The target was the Cupin 2 conserved barrel domain protein.

Target sequence: MTDTDQLATRTERRRLDDLEETPHAHVFDGEPRTVRLELAAGEGVPAHRHPERTIVCHVLKGTLEIRLGDEEYVLEAGELLKFDGRQEIAPEARTDATALLVLAPRADD

Starting nanobody, numbered sequentially along the chain: QVQLVESGGALVQPGGSLRLSCAASGFTVSKAILRWYRQAPGKEREWVAGMLAVIDEISYEDSVKGRFTISRDDARNTVYLQMNSLKPEDTAVYYCNVALKREYWGQGTQVTVSS

Co-folded model of the target and the binder:
Amino acid sequence: MTDTDQLATRTERRRLDDLEETPHAHVFDGEPRTVRLELAAGEGVPAHRHPERTIVCHVLKGTLEIRLGDEEYVLEAGELLKFDGRQEIAPEARTDATALLVLAPRADD
Amino acid sequence: QVQLVESGGALVQPGGSLRLSCAASGFTVSKAILRWYRQAPGKEREWVAGMLAVIDEISYEDSVKGRFTISRDDARNTVYLQMNSLKPEDTAVYYCNVALKREYWGQGTQVTVSS
Repeated sequence: MTDTDQLATRTERRRLDDLEETPHAHVFDGEPRTVRLELAAGEGVPAHRHPERTIVCHVLKGTLEIRLGDEEYVLEAGELLKFDGRQEIAPEARTDATALLVLAPRADD
Repeated sequence: QVQLVESGGALVQPGGSLRLSCAASGFTVSKAILRWYRQAPGKEREWVAGMLAVIDEISYEDSVKGRFTISRDDARNTVYLQMNSLKPEDTAVYYCNVALKREYWGQGTQVTVSS
């Protein structure tokens, strides 16, 4: 059993509502890097970058504003945004909001 | 009350190494965005290295990649910047920065790379 498991990484399952940490909570181990973002209305995360990453943000609850450099995007529950982590990224919640972020390794092309 | 105390800055010759430390109190480094910035005289402050600690996602500015390493010690609640192969252009005040929903800055530690 153990030697066969070396051919594939272990399958992981999580329930997002069981995670405790805010604003960012660890979801899965290793790649792809996956984090739950949870913010109360009016809260945000200071501008930051993830230069090695392409990021998918899926808003699960509420309304989340994401500032990317000089542009702003307002996402409602059910919406997704894919963006380059080399930009300055600043999320801010307009309502209590929950999003799933997947930080995939950036492709060089 | 959050406090960040940087240490480890020194005068060093080109090719040398230093390790900077940032001891945090009132703040848990393992839950945060951890960053190092630097500012040379007369220049804008620039980002050097960062980590999203909860998932160990680490990144570096291109000019320091391969030479600098950000790390943390959760038991000591401390962030580190290991700087190897130092060059004169690395001369700057280095600042620790930590963030959850607000960001906090240390007061900086001077690194001087000169013969």

All structures and effects on binding were computed, not measured, and reflect how a predictive model judged each interface.

Trial 1 combined E57S and K101H in the binder. E57, in CDR2, had hydrogen-bonded to target H50, formed a salt bridge with R53 and touched L103. K101, in CDR3, had rested on target P23 and paired with E43. Predicted binding was sharply reduced, and the starting design was kept. The variant had no reliable pose, perhaps because two charge pairs were removed at once.

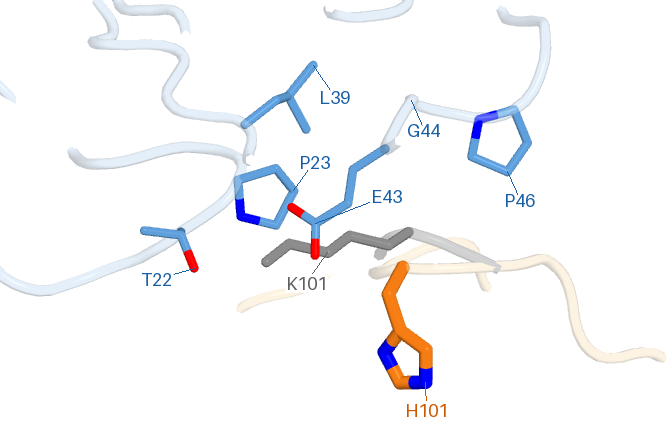
K101H laid onto the earlier design's pose near target P23 and E43, with the old side chain gray, the new one orange and target residues blue. Only one of the repeated predictions is pictured each time, with dashes for its possible hydrogen bonds; the description keeps to bonds found in a majority of the models.

Trial 2 paired I33L with E57D. I33, in CDR1, had lain against target H24 and H48, while E57 engaged H50, R53 and L103. The variant outperformed the start in silico, and both mutations were carried forward. L33 touched only H48, D57 kept the hydrogen bond and salt bridge but left L103, and binder K101 gained contact with target L39. A shorter acid may hold the same polar partners with less flexibility, though neither mutation was tested alone.

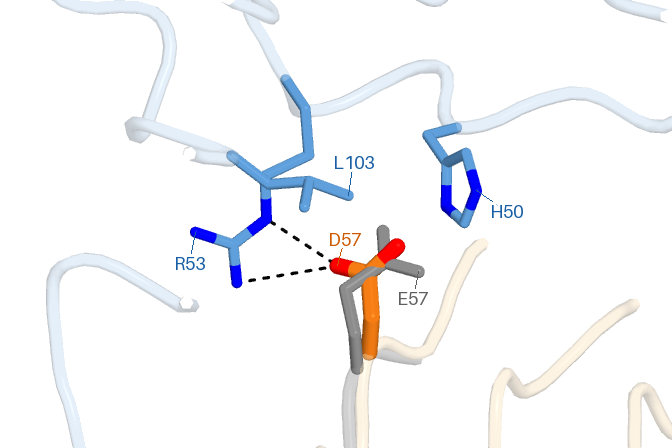
E57D beside target H50, R53 and L103.

Trial 3 introduced L33F and R102Y. L33 had contacted target H48, and R102 in CDR3 had only grazed P46. The pair was expected to hurt binding badly and was dropped. No dependable complex emerged. A phenyl ring may be too bulky beside H48, but the tyrosine could also have contributed.

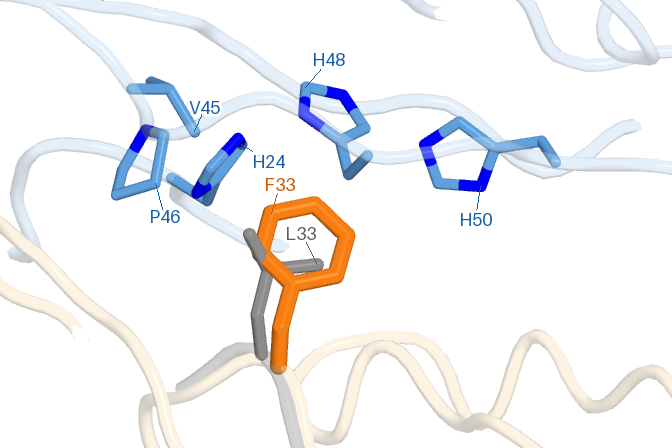
L33F among target H24, P46, H48 and H50.

Trial 4 tested K101Y alone. The lysine had hydrogen-bonded to target T22, touched P23 and L39, and formed a salt bridge with E43. Predicted binding was essentially unchanged, so lysine stayed. Tyrosine kept the hydrogen bond and still lay against P23, L39 and E43, suggesting that the charge was dispensable when those contacts survived.

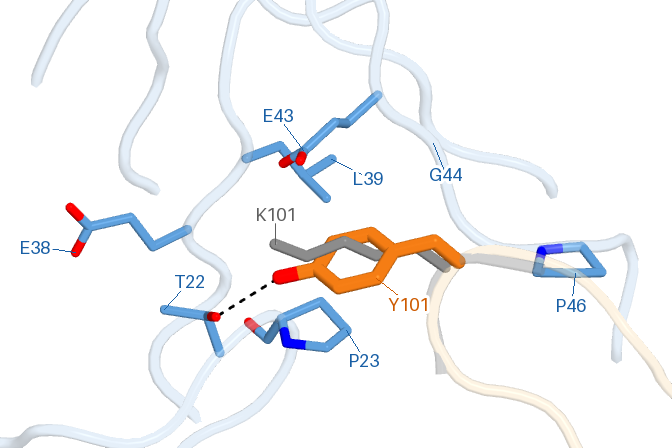
K101Y near target T22, P23, L39 and E43.

Trial 5 made V54P and K101W. V54, in CDR2, had leaned on target H24, and K101 had spanned T22, P23, L39 and E43. The result fell far below the best design so far in silico. Proline still touched H24, while tryptophan met T22 and P23 and hydrogen-bonded to E43, without the T22 hydrogen bond or L39 contact. Those losses, or strain from proline in the loop, could have been responsible.

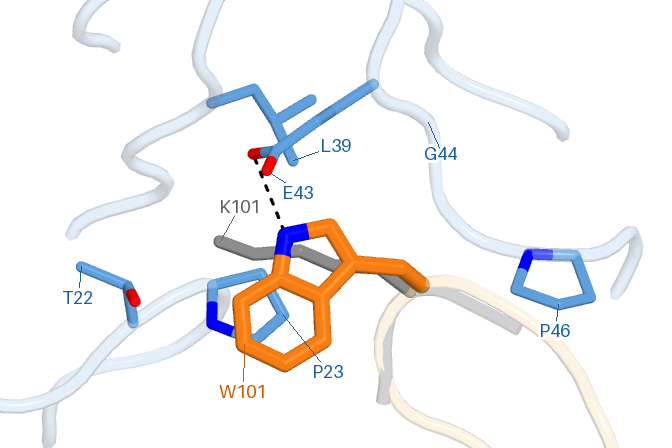
K101W with target T22, P23, L39 and E43.

Trial 6 changed the CDR3 leucine resting on target P23, through L100M. The mutation was expected neither to help nor to hurt, and was not kept. Methionine also covered P23, although binder K101 lost contact with target L39. Either hydrophobic side chain seemed adequate against the proline ring.

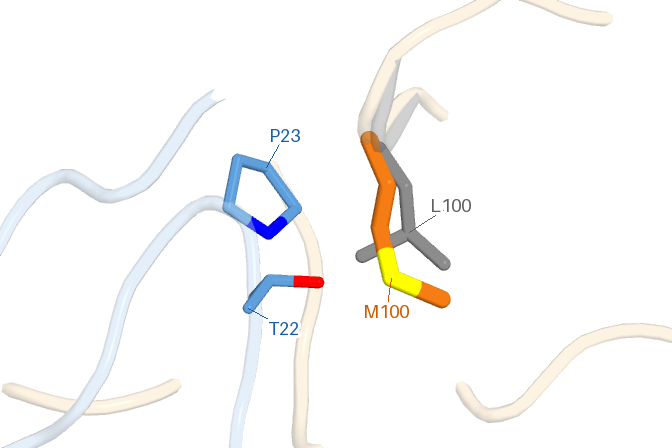
L100M next to target T22 and P23.

Trial 7 was L52I, at a CDR2 residue that had sat against target H24 and H50. Predicted binding dropped steeply, and leucine remained. The variant could not be placed on the target with confidence. Isoleucine is the same size as leucine but branches nearer the backbone, so shape was the likely problem.

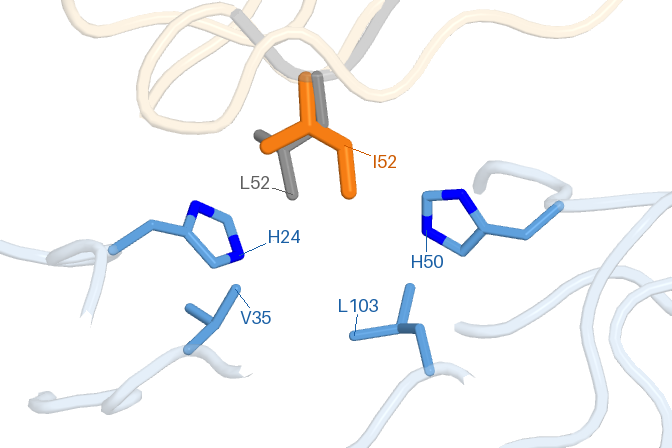
L52I near target H24, V35 and H50.

Trial 8 joined D56N to L100G. D56, in CDR2, had only brushed target R33, whereas L100 had covered P23. This variant underperformed in silico and was set aside. N56 remained marginal, and glycine made only faint contact with target P23, G44, V45 and P46. Lost hydrophobic packing and a looser loop were plausible causes, though removing a negative charge near R33 may also have mattered.

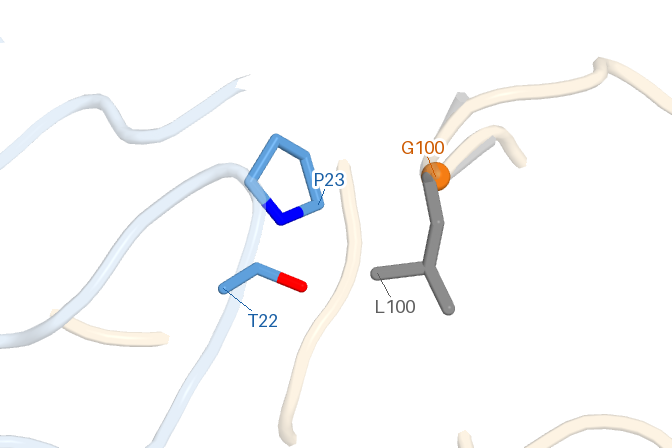
L100G beside target T22 and P23.

In trial 9, L33Q replaced the leucine lying against target H48. Predicted binding was greatly reduced, so L33 stayed. Glutamine still reached H48, while binder K101 slipped away from target L39. The contacts explained little of so large a drop, but partly burying a polar amide without a hydrogen-bond partner could be costly.

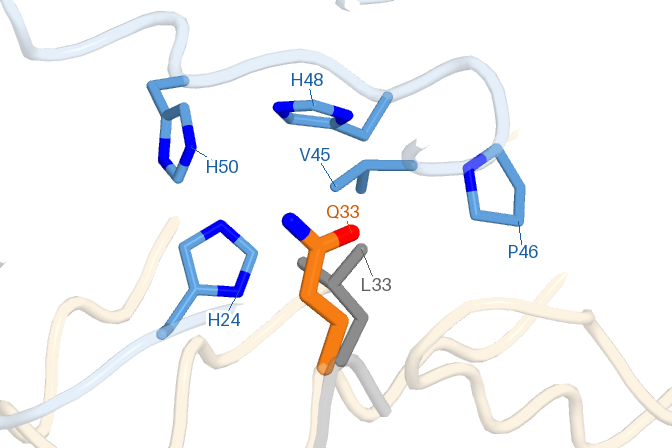
L33Q among target H24, P46, H48 and H50.

Trial 10 brought together L52V and S59D in CDR2. L52 had touched target H24 and H50, and S59 had touched P51. The combination underperformed severely in silico. Valine no longer reached H24, D59 stayed on P51, and binder L33 picked up target P46. Binder I55 lost its backbone hydrogen bond to target R33, framework K65 its salt bridge with E52, and K101 its contact with L39. The binder appeared to have shifted, perhaps because valine was too short or the new acid was repelled by target E52.

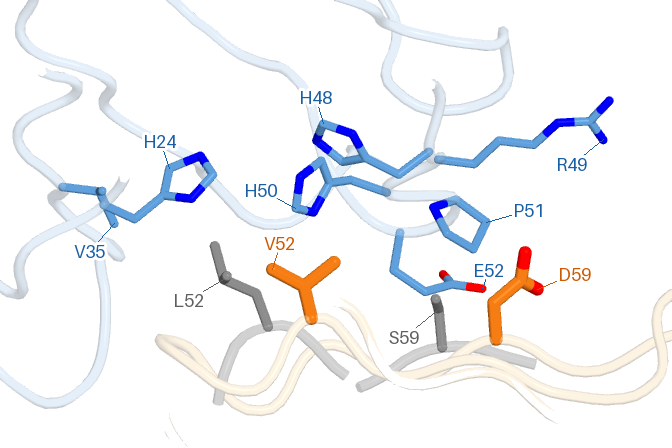
L52V and S59D with target H24, H50, P51 and E52.

Trial 11 applied L52M to the same leucine beside target H24 and H50. Predicted binding improved, and this became the best design so far. Methionine touched the same histidines, so new partners did not explain the gain. Its flexible, unbranched chain probably fitted the rings better than leucine, consistent with the poor showing of variants carrying the beta-branched isoleucine or valine.

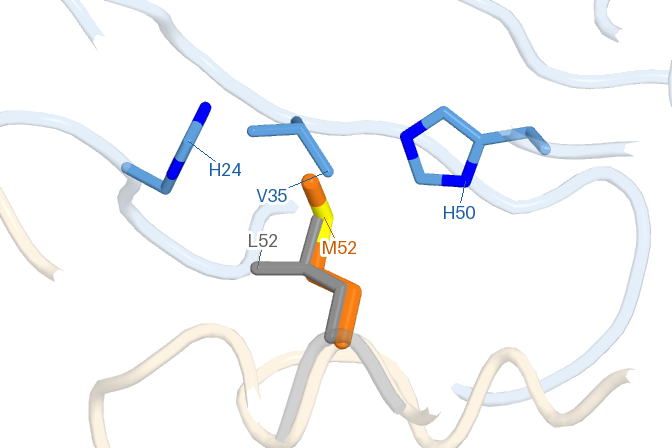
L52M near target H24, V35 and H50.

Trial 12 combined D57Q and R102W. D57 had held target H50 by a hydrogen bond and R53 by a salt bridge, while R102 had scarcely met P46. A large loss of binding was predicted, and neither mutation was retained. There was no trustworthy pose to inspect. Neutral glutamine cannot form the salt bridge, a likely cost, although the bulky tryptophan could not be excluded as a cause.

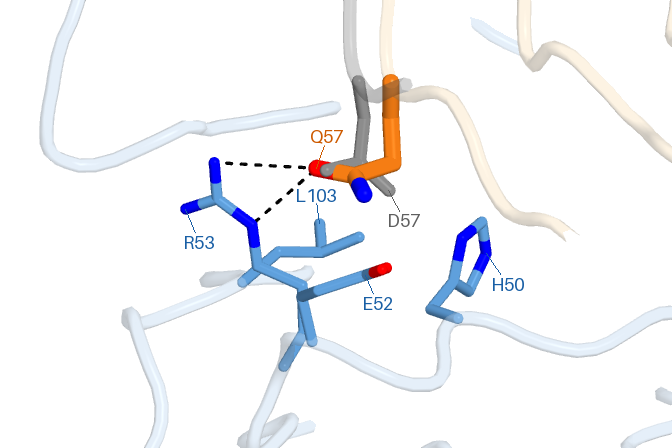
D57Q beside target H50, E52, R53 and L103.

Trial 13 made I55T and S59E. I55, in CDR2, had nestled among target H26, R33, V35 and L103, with a backbone hydrogen bond to R33, and S59 had rested on P51. The pair was expected to hurt greatly and was discarded. The binder's placement was uncertain. Threonine may have been too small and polar for the site, or glutamate unwelcome near target E52.

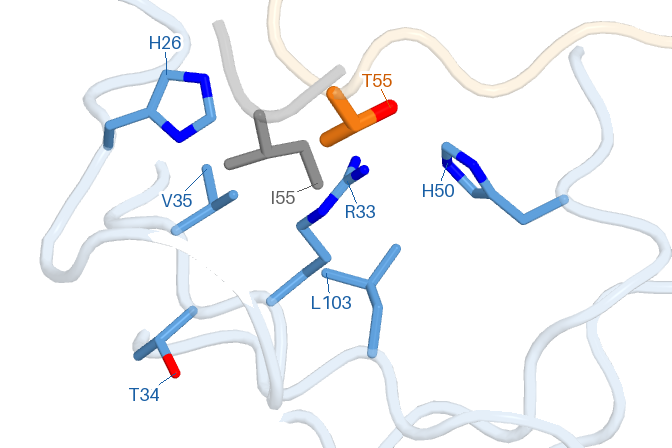
I55T among target H26, R33, V35 and L103.

Trial 14 paired I55L with D56E. I55 had occupied that same site, and D56 had skimmed target R33. Predicted binding was reduced relative to the best design so far. Leucine preserved the backbone hydrogen bond and the contacts with R33, V35 and L103 but lost H26, while E56 remained peripheral. The missing H26 contact was a plausible cause, though it was not isolated.

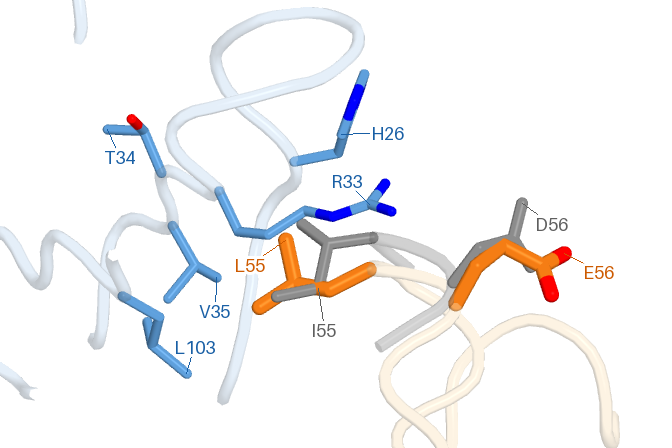
I55L and D56E with target H26, R33, V35 and L103.

Trial 15 tested I55Y alone, replacing the isoleucine set against target H26, R33, V35 and L103. It underperformed by a wide margin in silico, and isoleucine stayed. No convincing pose was found. The large, rigid ring probably did not fit a site that suited a compact aliphatic side chain.

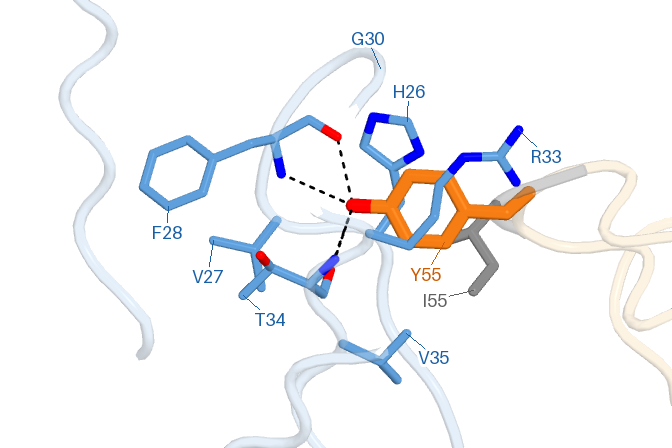
I55Y near target H26, F28, R33 and V35.

Trial 16 coupled I55Y, at that same site, with S59F, at the serine touching target P51. Predicted binding was again far lower, and both were rejected. The complex could not be modelled reliably. Since I55Y alone had caused a similar loss, the trial showed only that S59F did not rescue it.

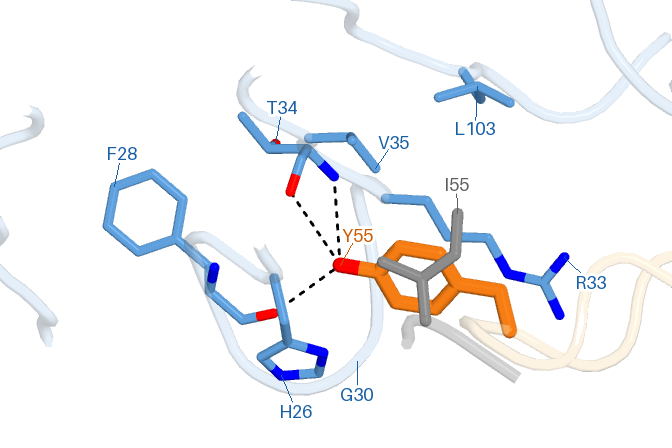
I55Y with target H26, R33, V35 and L103.

Trial 17 combined L100M and K101Y. L100 had covered target P23, and K101 had hydrogen-bonded to T22, touched P23 and L39, and paired with E43. Together they improved predicted binding and were kept. M100 stayed on P23, and Y101 retained the lysine's T22 hydrogen bond and its contacts with P23, L39 and E43, without the salt bridge. Each had been neutral alone, before L52M was adopted. Small packing gains may have added up or depended on M52, but the contacts did not settle this.

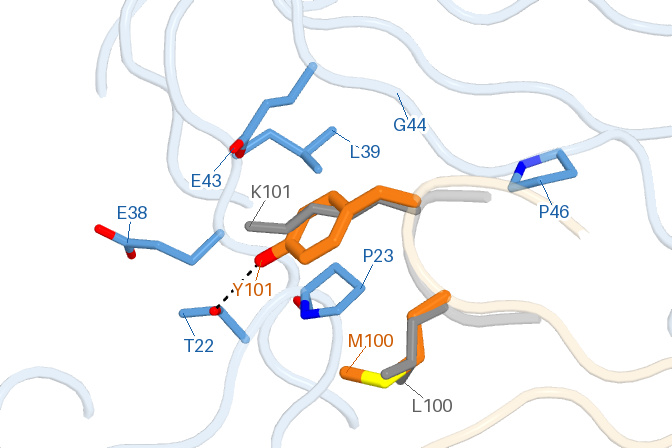
K101Y and L100M beside target T22, P23, L39 and E43.

The best design overall came from trial 17. It carried I33L, L52M, E57D, L100M and K101Y, and far outperformed the start in silico.

Final sequence: QVQLVESGGALVQPGGSLRLSCAASGFTVSKALLRWYRQAPGKEREWVAGMMAVIDDISYEDSVKGRFTISRDDARNTVYLQMNSLKPEDTAVYYCNVAMYREYWGQGTQVTVSS

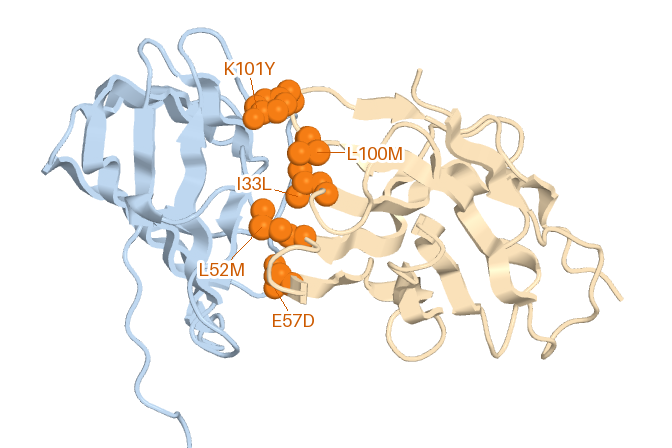
The whole final complex, with the target pale blue, the binder pale orange and the side chains that differ from the start as orange spheres.

For this target, the predictions favored a closely fitted CDR2. That meant flexible methionine at binder position 52 against target H24 and H50, isoleucine at 55 against H26, R33, V35 and L103, and an acid at 57 to engage H50 and R53, with aspartate in the best design. In CDR1, they favored an aliphatic residue at 33 against target H48. In CDR3, they favored methionine at 100 over target P23 together with tyrosine at 101, which hydrogen-bonded to T22 and reached L39 and E43.

Unmutated binder residues completed the modelled interface. K31 and K65 formed salt bridges with target E21 and E52, R35 hydrogen-bonded to the backbone of target A47, and A99 and E103 lay against target P46.

The clearest things to avoid were the binder mutations L33Q, L52I and I55Y, each predicted to hurt greatly by itself. Evidence from paired mutations also argued, less firmly, against removing the acid at 57, replacing S59, or using aromatics at 33 or 102, valine at 52, proline at 54, threonine or leucine at 55, or glycine at 100.